# Minibinder design against a DUF3168 domain-containing protein

The target is a DUF3168 domain-containing protein from a Sphingomonadales bacterium, and the sequence used here may be a single domain of it.

Target sequence: MMDLQAAFRARLVANTTINSLTGGRVAWGGRPQGTALPAIVLTKAAPGQDWTHGGTDGLIRPWVQFDIWSATYPSGAAIAVAVQSEMQRLTDVTAGGWVFKAPGELVGDQWPGPEDLPGGGTAYRVIQDYRFWAQPA

Starting binder, a helical design of 90 residues: MSKEEMLLELWLYALAASALFDFLAEHSKDKEKHEKEREKLKEKIEEIKKLKEENKDDKKVRKELKYLIKVLKEQVKMYDKKIKELEEEQ

Folding the sequences together gives this model.
């Protein structure tokens, strides 16, 4: 059984559209320097949420922030659509020993515009926050 | 059409084409239908190659078009694999 973060990443890259558009560049934490675009960076948005398996029913409600980084507005927009489609599926998804309960709820949607990159160039950032229920399979 | 509008149309095409593959792979065993959609992707790739040459002086656009070609080529490979599976099931 994977930890929740690894399982959630596995769910995302198993979506062929997300994987195709991002080249599989979906990662927790920060965007590593030199990571190619486009890419998705995942962040735990709700501090204090215990994501370890150990509750009496095992059910938790994560709040995950997606930072969608892209070289242009259109590429970020396309990836945001793919992410929303995956997160708002009407059927539960099992990945990495976890059941992700359908549907996820979009609770934040921000488009802060282009941002200069270290080393030159600019990138676009789309920020989407999702809340969803998850439990051990 | 502006370069941004062109890129938006192409990125939306790539999104829709991937979704169509998933739908067909799940709901159809018709090899000829899969081959038809694969050939449409190849035609779009050639169109994007022409757009890339037309925009060679715009590095950001050229780089995006190059990436889109890569994305669509991977989708062609997905069709190739599915078509081969369908041939072996017959």
């Amino acid at each position: 059984m994977m930890d929740l973060q690894a399982a959630f990443r596995a769910r995302l890259v198993a979506n062929t559209t997300i994987n195709s558009l991002t080249g599989g560049r979906v990662a927790w934490g920060g965007r590593p320097q030199g990571t190619a675009l486009p890419a998705i960076v995942l962040t735990k948005a709700a501090p204090g949420q215990d994501w370890t398996h150990g509750g009496t029913d095992g059910l938790i409600r994560p709040w995950v922030q997606f930072d969608i980084w892209s070289a242009t507005y259109p590429s970020g927009a396309a990836i945001a659509v793919a992410v929303q489609s995956e997160m708002q599926r009407l059927t539960d998804v099992t990945a990495g020993g976890w059941v992700f309960k359908a549907p996820g709820e979009l609770v934040g949607d921000q488009w802060p515009g282009p941002e200069d990159l270290p080393g030159g160039g600019t990138a676009y950032r789309v920020i989407q926050d999702y809340r969803f229920w998850a439990q051990p399979a | 059409m502006s370069k941004e509008e062109m890129l938006l149309e192409l990125w939306l095409y790539a999104l829709a084409a991937s979704a169509l593959f998933d739908f067909l792979a799940e709901h159809s065993k018709d090899k000829e239908k899969h081959e038809k959609e694969r050939e449409k992707l190849k035609e779009k790739i050639e169109e994007i190659k022409k757009l890339k040459e037309e925009n060679k002086d715009d590095k950001k656009v050229r780089k995006e078009l190059k990436y889109l070609i890569k994305v669509l080529k991977e989708q062609v490979k997905m069709y190739d694999k599915k078509i081969k599976e369908l041939e072996e099931e017959q």

The site on the target is mostly helical. One stretch supplies T16, T17, S20 and L21, and another supplies P74, S75, A77, A78, V81 and A82. Loops add G23, R25, P38 and T72, and a strand adds T122. The starting binder meets this surface with helix 1 (E4, L7, L8, W11, L15, S18 and D22) and helix 3 (K60, E64 and Y67).

All structures and changes in binding described here are predictions, not measurements. Each step makes its substitutions in the baseline, meaning the best design so far, and is compared with it.

1. E64H is predicted to bind much worse. In the baseline, E64 on binder helix 3 lies against target T72 and hydrogen bonds to both T72 and S75. The variant cannot be placed reliably on the target, so its contacts are unknown. A histidine ring probably cannot match the reach and hydrogen bonding of a carboxylate beside these hydroxyl-bearing residues. E64 stays.

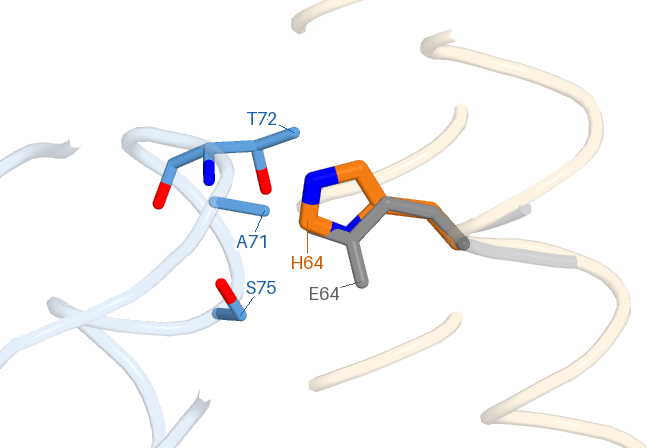
E64H is overlaid on the baseline pose, with the old side chain in gray, the new one in orange and target A71, T72 and S75 in blue. Throughout, dashed lines are the polar contacts of just the one model drawn; only those that persist from model to model count as bonds in the text.

2. With L15I, predicted affinity falls sharply. L15, on binder helix 1, rests on a nonpolar patch formed by target L21, V81 and A82, whereas the variant has no dependable bound position. Isoleucine is just as large and hydrophobic but branches closer to the backbone, which suggests that this patch is sensitive to shape. The baseline keeps leucine.

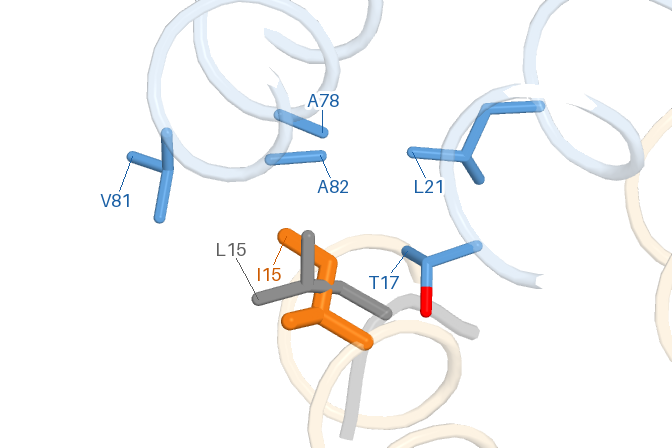
L15I is shown with target T17, L21, A78, V81 and A82.

3. Q75S is expected to reduce affinity greatly. Q75, on binder helix 3, only grazes target S20, and with serine the placement of the binder becomes uncertain. A shorter side chain may fail to reach the target, but so light a contact does not explain so large a loss. The substitution is dropped.

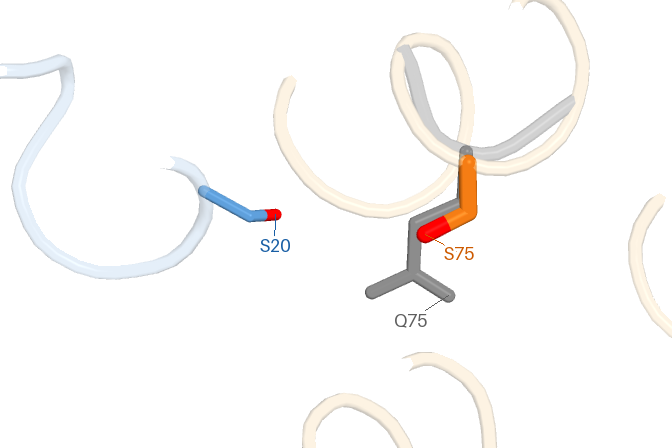
Q75S is superimposed on the baseline pose beside target S20.

4. H27Y is predicted to bind better. Neither histidine nor tyrosine at this position on binder helix 1 keeps a steady contact with the target. Elsewhere, binder D22 comes to rest against target T16, while binder L15 loses touch with target A82. The effect may be indirect, and the contacts give no clear cause. H27Y joins the baseline.

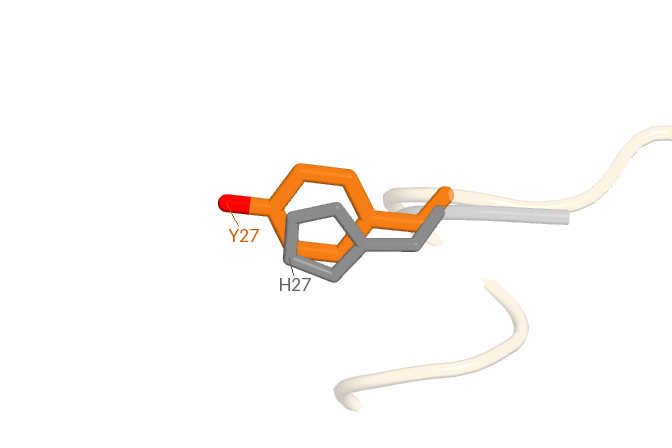
H27Y is shown with no target residue near enough to be drawn.

5. Predicted binding is far weaker with L7R. L7, early in binder helix 1, is part of a group of side chains gathered around target P74. The arginine variant yields no trustworthy complex. A proline ring offers a nonpolar face and nothing to pair with a charge, so leucine is plausibly the better partner. L7 is retained.

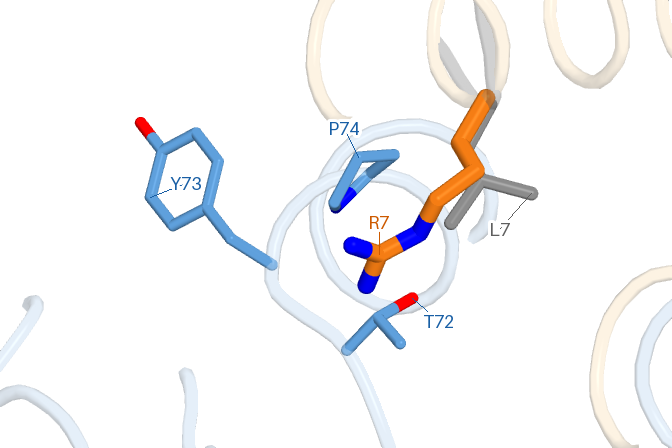
L7R is laid onto the baseline pose near target T72, Y73 and P74.

6. E4F+W11I is expected to reduce affinity substantially. Both positions lie on binder helix 1, where E4 touches target P74 and W11 spreads across target L21, P74, S75 and A78. How the variant sits is unresolved. Isoleucine cannot cover the area of an indole ring, a likely source of the loss, although the effect of E4F cannot be separated from it. Neither is kept.

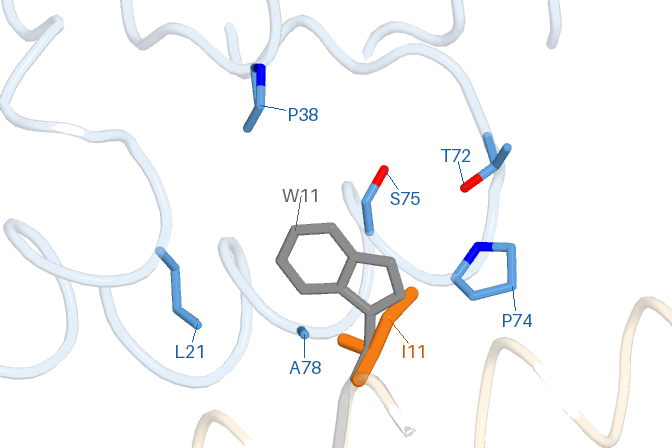
W11I is overlaid on the baseline pose among target L21, P38, T72, P74, S75 and A78.

7. For E4A+D22F, predicted affinity falls steeply. In the baseline, binder E4 leans on target P74, and binder D22, much farther along helix 1, contacts target T16 and hydrogen bonds to it. No reliable arrangement emerges for the variant. It lacks both carboxylates, with a methyl group at one position and a bulky ring at the other, and this step alone cannot say which matters. The baseline stands.

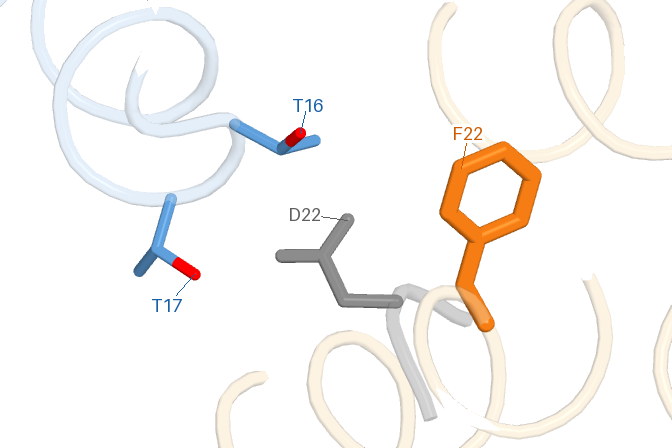
D22F is superimposed on the baseline pose next to target T16 and T17.

8. W11Y+Q75K is predicted to bind far worse. Binder Y11 touches the same target residues as the tryptophan, while binder K75 trades the hydrogen bond that Q75 now makes to target S20 for bonds to target T16, including its backbone. Binder Y67 gains a bond to the backbone of target S20 but loses the one to target R25. Packing is also lost between binder L15 and target L21, and between binder D22 and target T16. The interface appears to shift into a poorer fit despite its new hydrogen bonds. Either substitution could be responsible, and both are discarded.

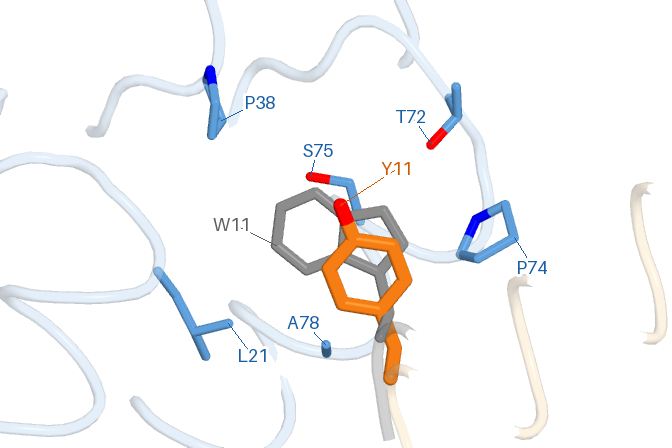
W11Y is shown among target L21, P38, T72, P74, S75 and A78.

9. With D22F alone, predicted binding is greatly reduced. The baseline has binder D22 hydrogen bonded to target T16, while the variant has no well-defined place on the target. D22F is thus enough to cause a loss like that in step 7, leaving the effect of E4A unknown. This polar edge of the site seems to suit a carboxylate better than a hydrophobic ring, and D22 remains.

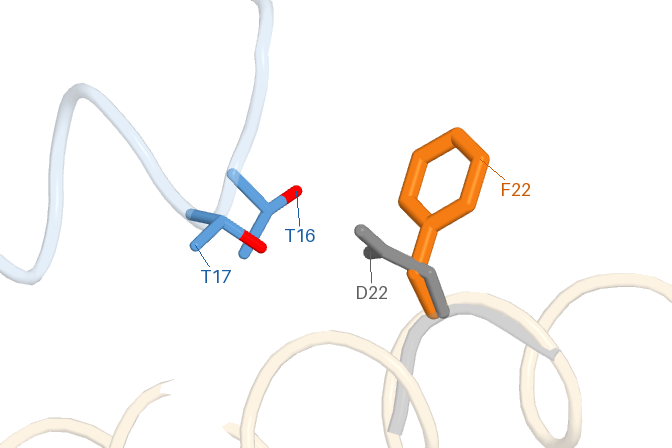
D22F, as a single substitution, is laid onto the baseline pose by target T16 and T17.

10. Predicted binding is weaker with K60L+Y67N, both on binder helix 3. L60 keeps the contact with target T72 and adds target A71, but gives up the lysine's hydrogen bond to target T122. Binder Y67 lies on target P38 and hydrogen bonds to target R25 and the backbone of target L21 and G23, whereas the shorter N67 merely brushes target L37 and P38. Binder L15 exchanges target L21 and A78 for A82, and binder D22 loses its packing with target T16. Gains from binder V71 to target L21 and binder E64 to target S75 do not compensate. The lost hydrogen bonds are a plausible cause, though neither substitution is isolated. The pair is set aside.

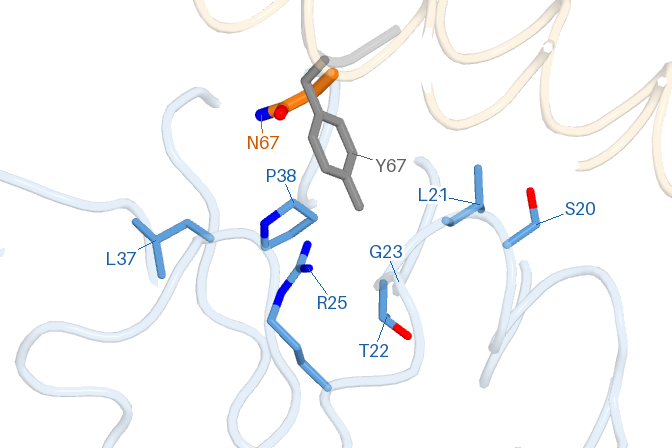
Y67N is shown with target S20, L21, T22, G23, R25, L37 and P38.

11. L12F is expected to enhance affinity. L12, on binder helix 1, has no lasting contact with the target, but F12 reaches target A77, A78 and V81. Their small nonpolar side chains probably leave room for a flat ring, extending the hydrophobic area already covered by binder W11 and L15. L12F is carried forward with H27Y.

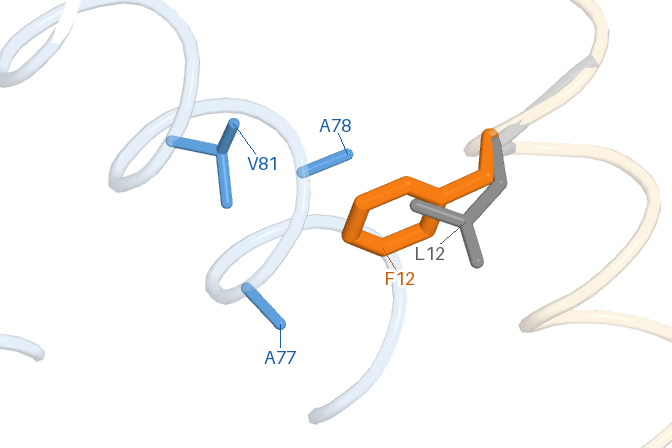
L12F is shown beside target A77, A78 and V81.

12. D22T is predicted to bind much worse. Binder D22 touches and hydrogen bonds to target T16, and the threonine variant gives no reliable complex for comparison. Since a small polar residue fares badly as well as phenylalanine, bulk alone is an unlikely explanation. Both lack the acidic group, and threonine is also a weak helix former. The baseline does not change.

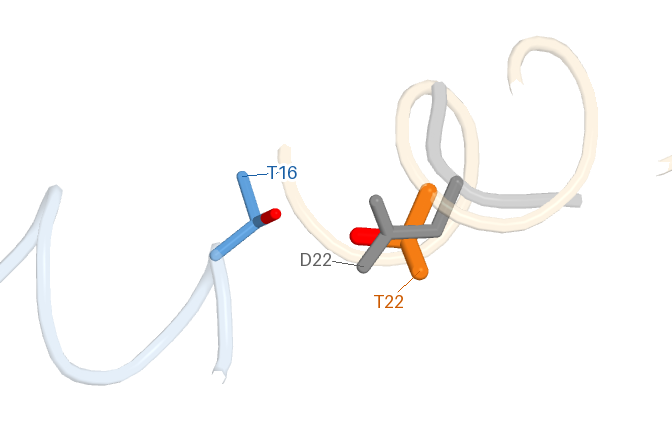
D22T is shown next to target T16.

13. Predicted affinity falls markedly with A14F+A19N. On binder helix 1, A14 is just within reach of target L21, and A19 of target T17. The variant's position is too uncertain to assign contacts. A lightly touching alanine need not have spare room around it, so a larger residue at either position may crowd the interface or the binder's own fold. Both alanines stay.

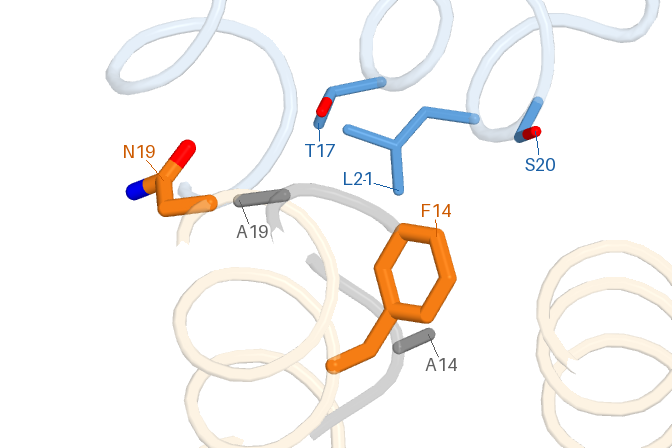
A14F and A19N are shown with target T17, S20 and L21.

14. E4M+K60E is expected to reduce affinity by a wide margin. Binder E4 sits against target P74, while binder K60 lies along target T72 and hydrogen bonds to target T122. The variant settles into no clear binding arrangement. K60E reverses a charge and removes a hydrogen bond donor, which could account for the loss, but E4M may contribute too. Neither is adopted.

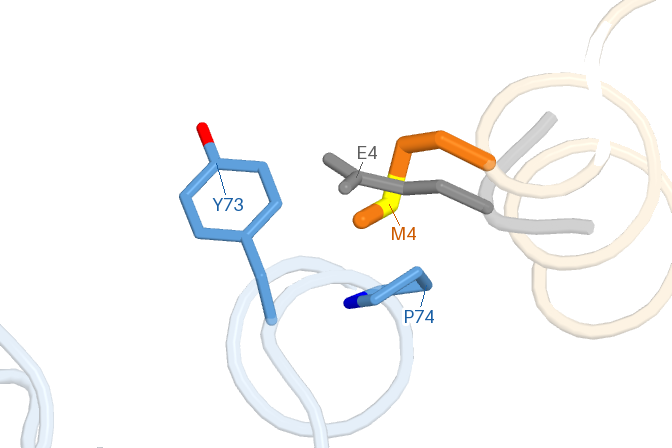
E4M is shown near target Y73 and P74.

15. With S18A+L51K, predicted affinity rises. On binder helix 1, S18 touches and hydrogen bonds to target T17. A18 gives up that bond but fits against both target T16 and T17, and binder L15 regains target A82. Position 51, on binder helix 2, has no steady target contact as either leucine or lysine. Alanine's close fit and preference for helices may help, as may an indirect effect of the lysine, so the credit cannot be assigned. Both enter the baseline.

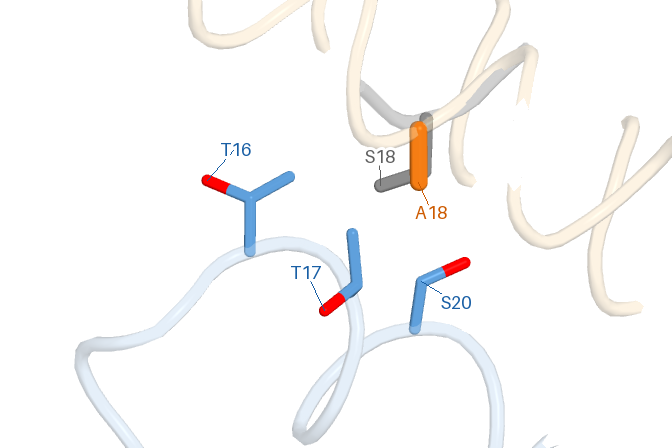
S18A is shown with target T16, T17 and S20.

16. Predicted binding is much weaker with A18G+Y67W. Without the methyl group, binder G18 no longer packs against target T16 and T17, although its backbone and that of binder A19 hydrogen bond to T17. Binder W67 keeps the bond to the backbone of target L21 and lies over target G23, R25 and P38, but loses the tyrosine's bonds to G23 and R25. Binder F21 and V71 pick up target T16 and S20 respectively, while binder L15 leaves target L21. A more flexible helix or the lost polar contacts could outweigh the added packing. Both substitutions are dropped.

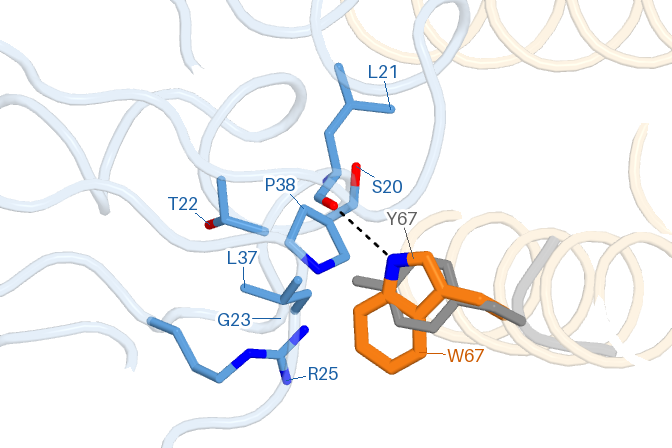
Y67W is shown among target S20, L21, T22, G23, R25, L37 and P38.

17. With D22E, predicted binding is essentially unchanged. Binder E22 still rests against target T16 but lacks the aspartate's hydrogen bond. Set beside the results for phenylalanine and threonine, this suggests that an acidic side chain matters more than that particular bond, although the contacts reveal no charged partner to explain why. The baseline keeps D22.

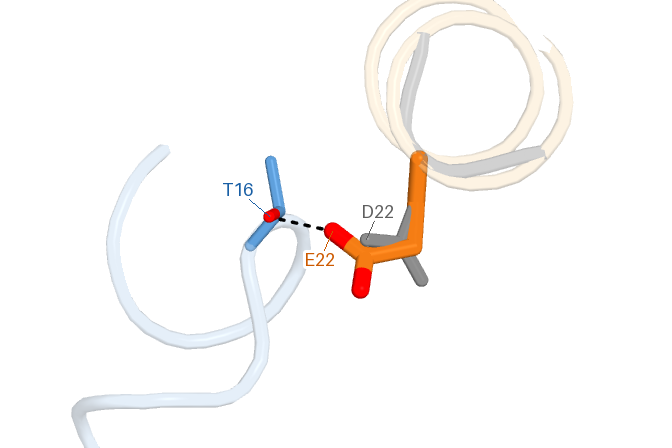
D22E is shown beside target T16.

18. L8F+L15Q is predicted to bind far worse. On binder helix 1, L8 contacts target P74, and L15 covers target L21, A78, V81 and A82. The variant cannot be positioned with confidence. Glutamine would bring a polar amide onto a nonpolar patch that already appears selective in step 2, and phenylalanine might crowd the proline. Their effects are not separated, and neither is kept.

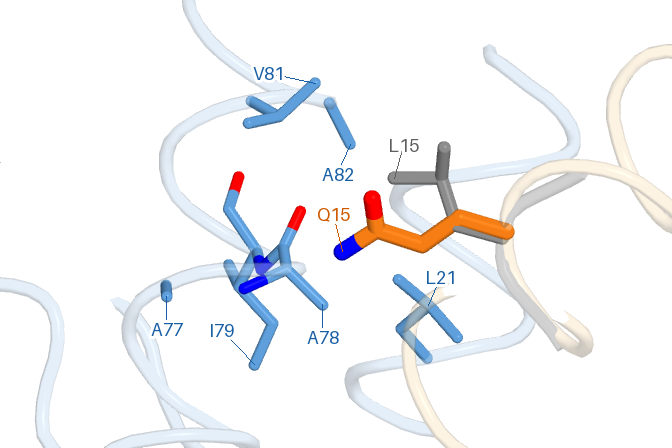
L15Q is overlaid on the baseline pose with target L21, A77, A78, I79, V81 and A82.

The best design overall is the baseline from step 15, which carries L12F+S18A+H27Y+L51K. It is predicted to bind far better than the starting binder, and its interface is modelled with confidence.

Final binder: MSKEEMLLELWFYALAAAALFDFLAEYSKDKEKHEKEREKLKEKIEEIKKKKEENKDDKKVRKELKYLIKVLKEQVKMYDKKIKELEEEQ

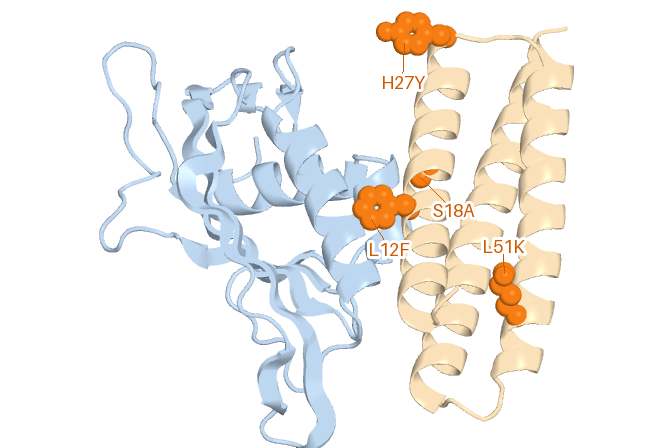
The whole final complex is shown with the target in pale blue, the binder in pale orange and the side chains of L12F, S18A, H27Y and L51K as orange spheres.

The predictions favor a closely fitted hydrophobic face on binder helix 1. L7, L8 and W11, together with E4, surround target P74, while W11, F12 and L15 cover the patch formed by target L21, A77, A78, V81 and A82. An aromatic ring suits binder position 12, and leucine suits positions 7 and 15. Tryptophan remains the choice at position 11, though its replacements appear only in pairs. Near target T16 and T17, the favored binder has alanine at position 18 and an acidic residue, aspartate or glutamate, at position 22.

On binder helix 3, the predictions favor polar side chains long enough to hydrogen bond to the target: E64 to target T72, Y67 to target R25 and the backbone of target L21 and G23, and Q75 to target S20. Binder K60 and M78 add packing against target T72 and T16 respectively. Binder Y27 and K51 are retained without any evident role at the interface.

In the binder, the predictions argue against arginine at position 7, isoleucine at 15, phenylalanine or threonine at 22, histidine at 64 and serine at 75. With less certainty, because the evidence comes from paired substitutions, they also discourage enlarging A14 and A19, placing glutamine at 15 or glycine at 18, and replacing K60 or Y67.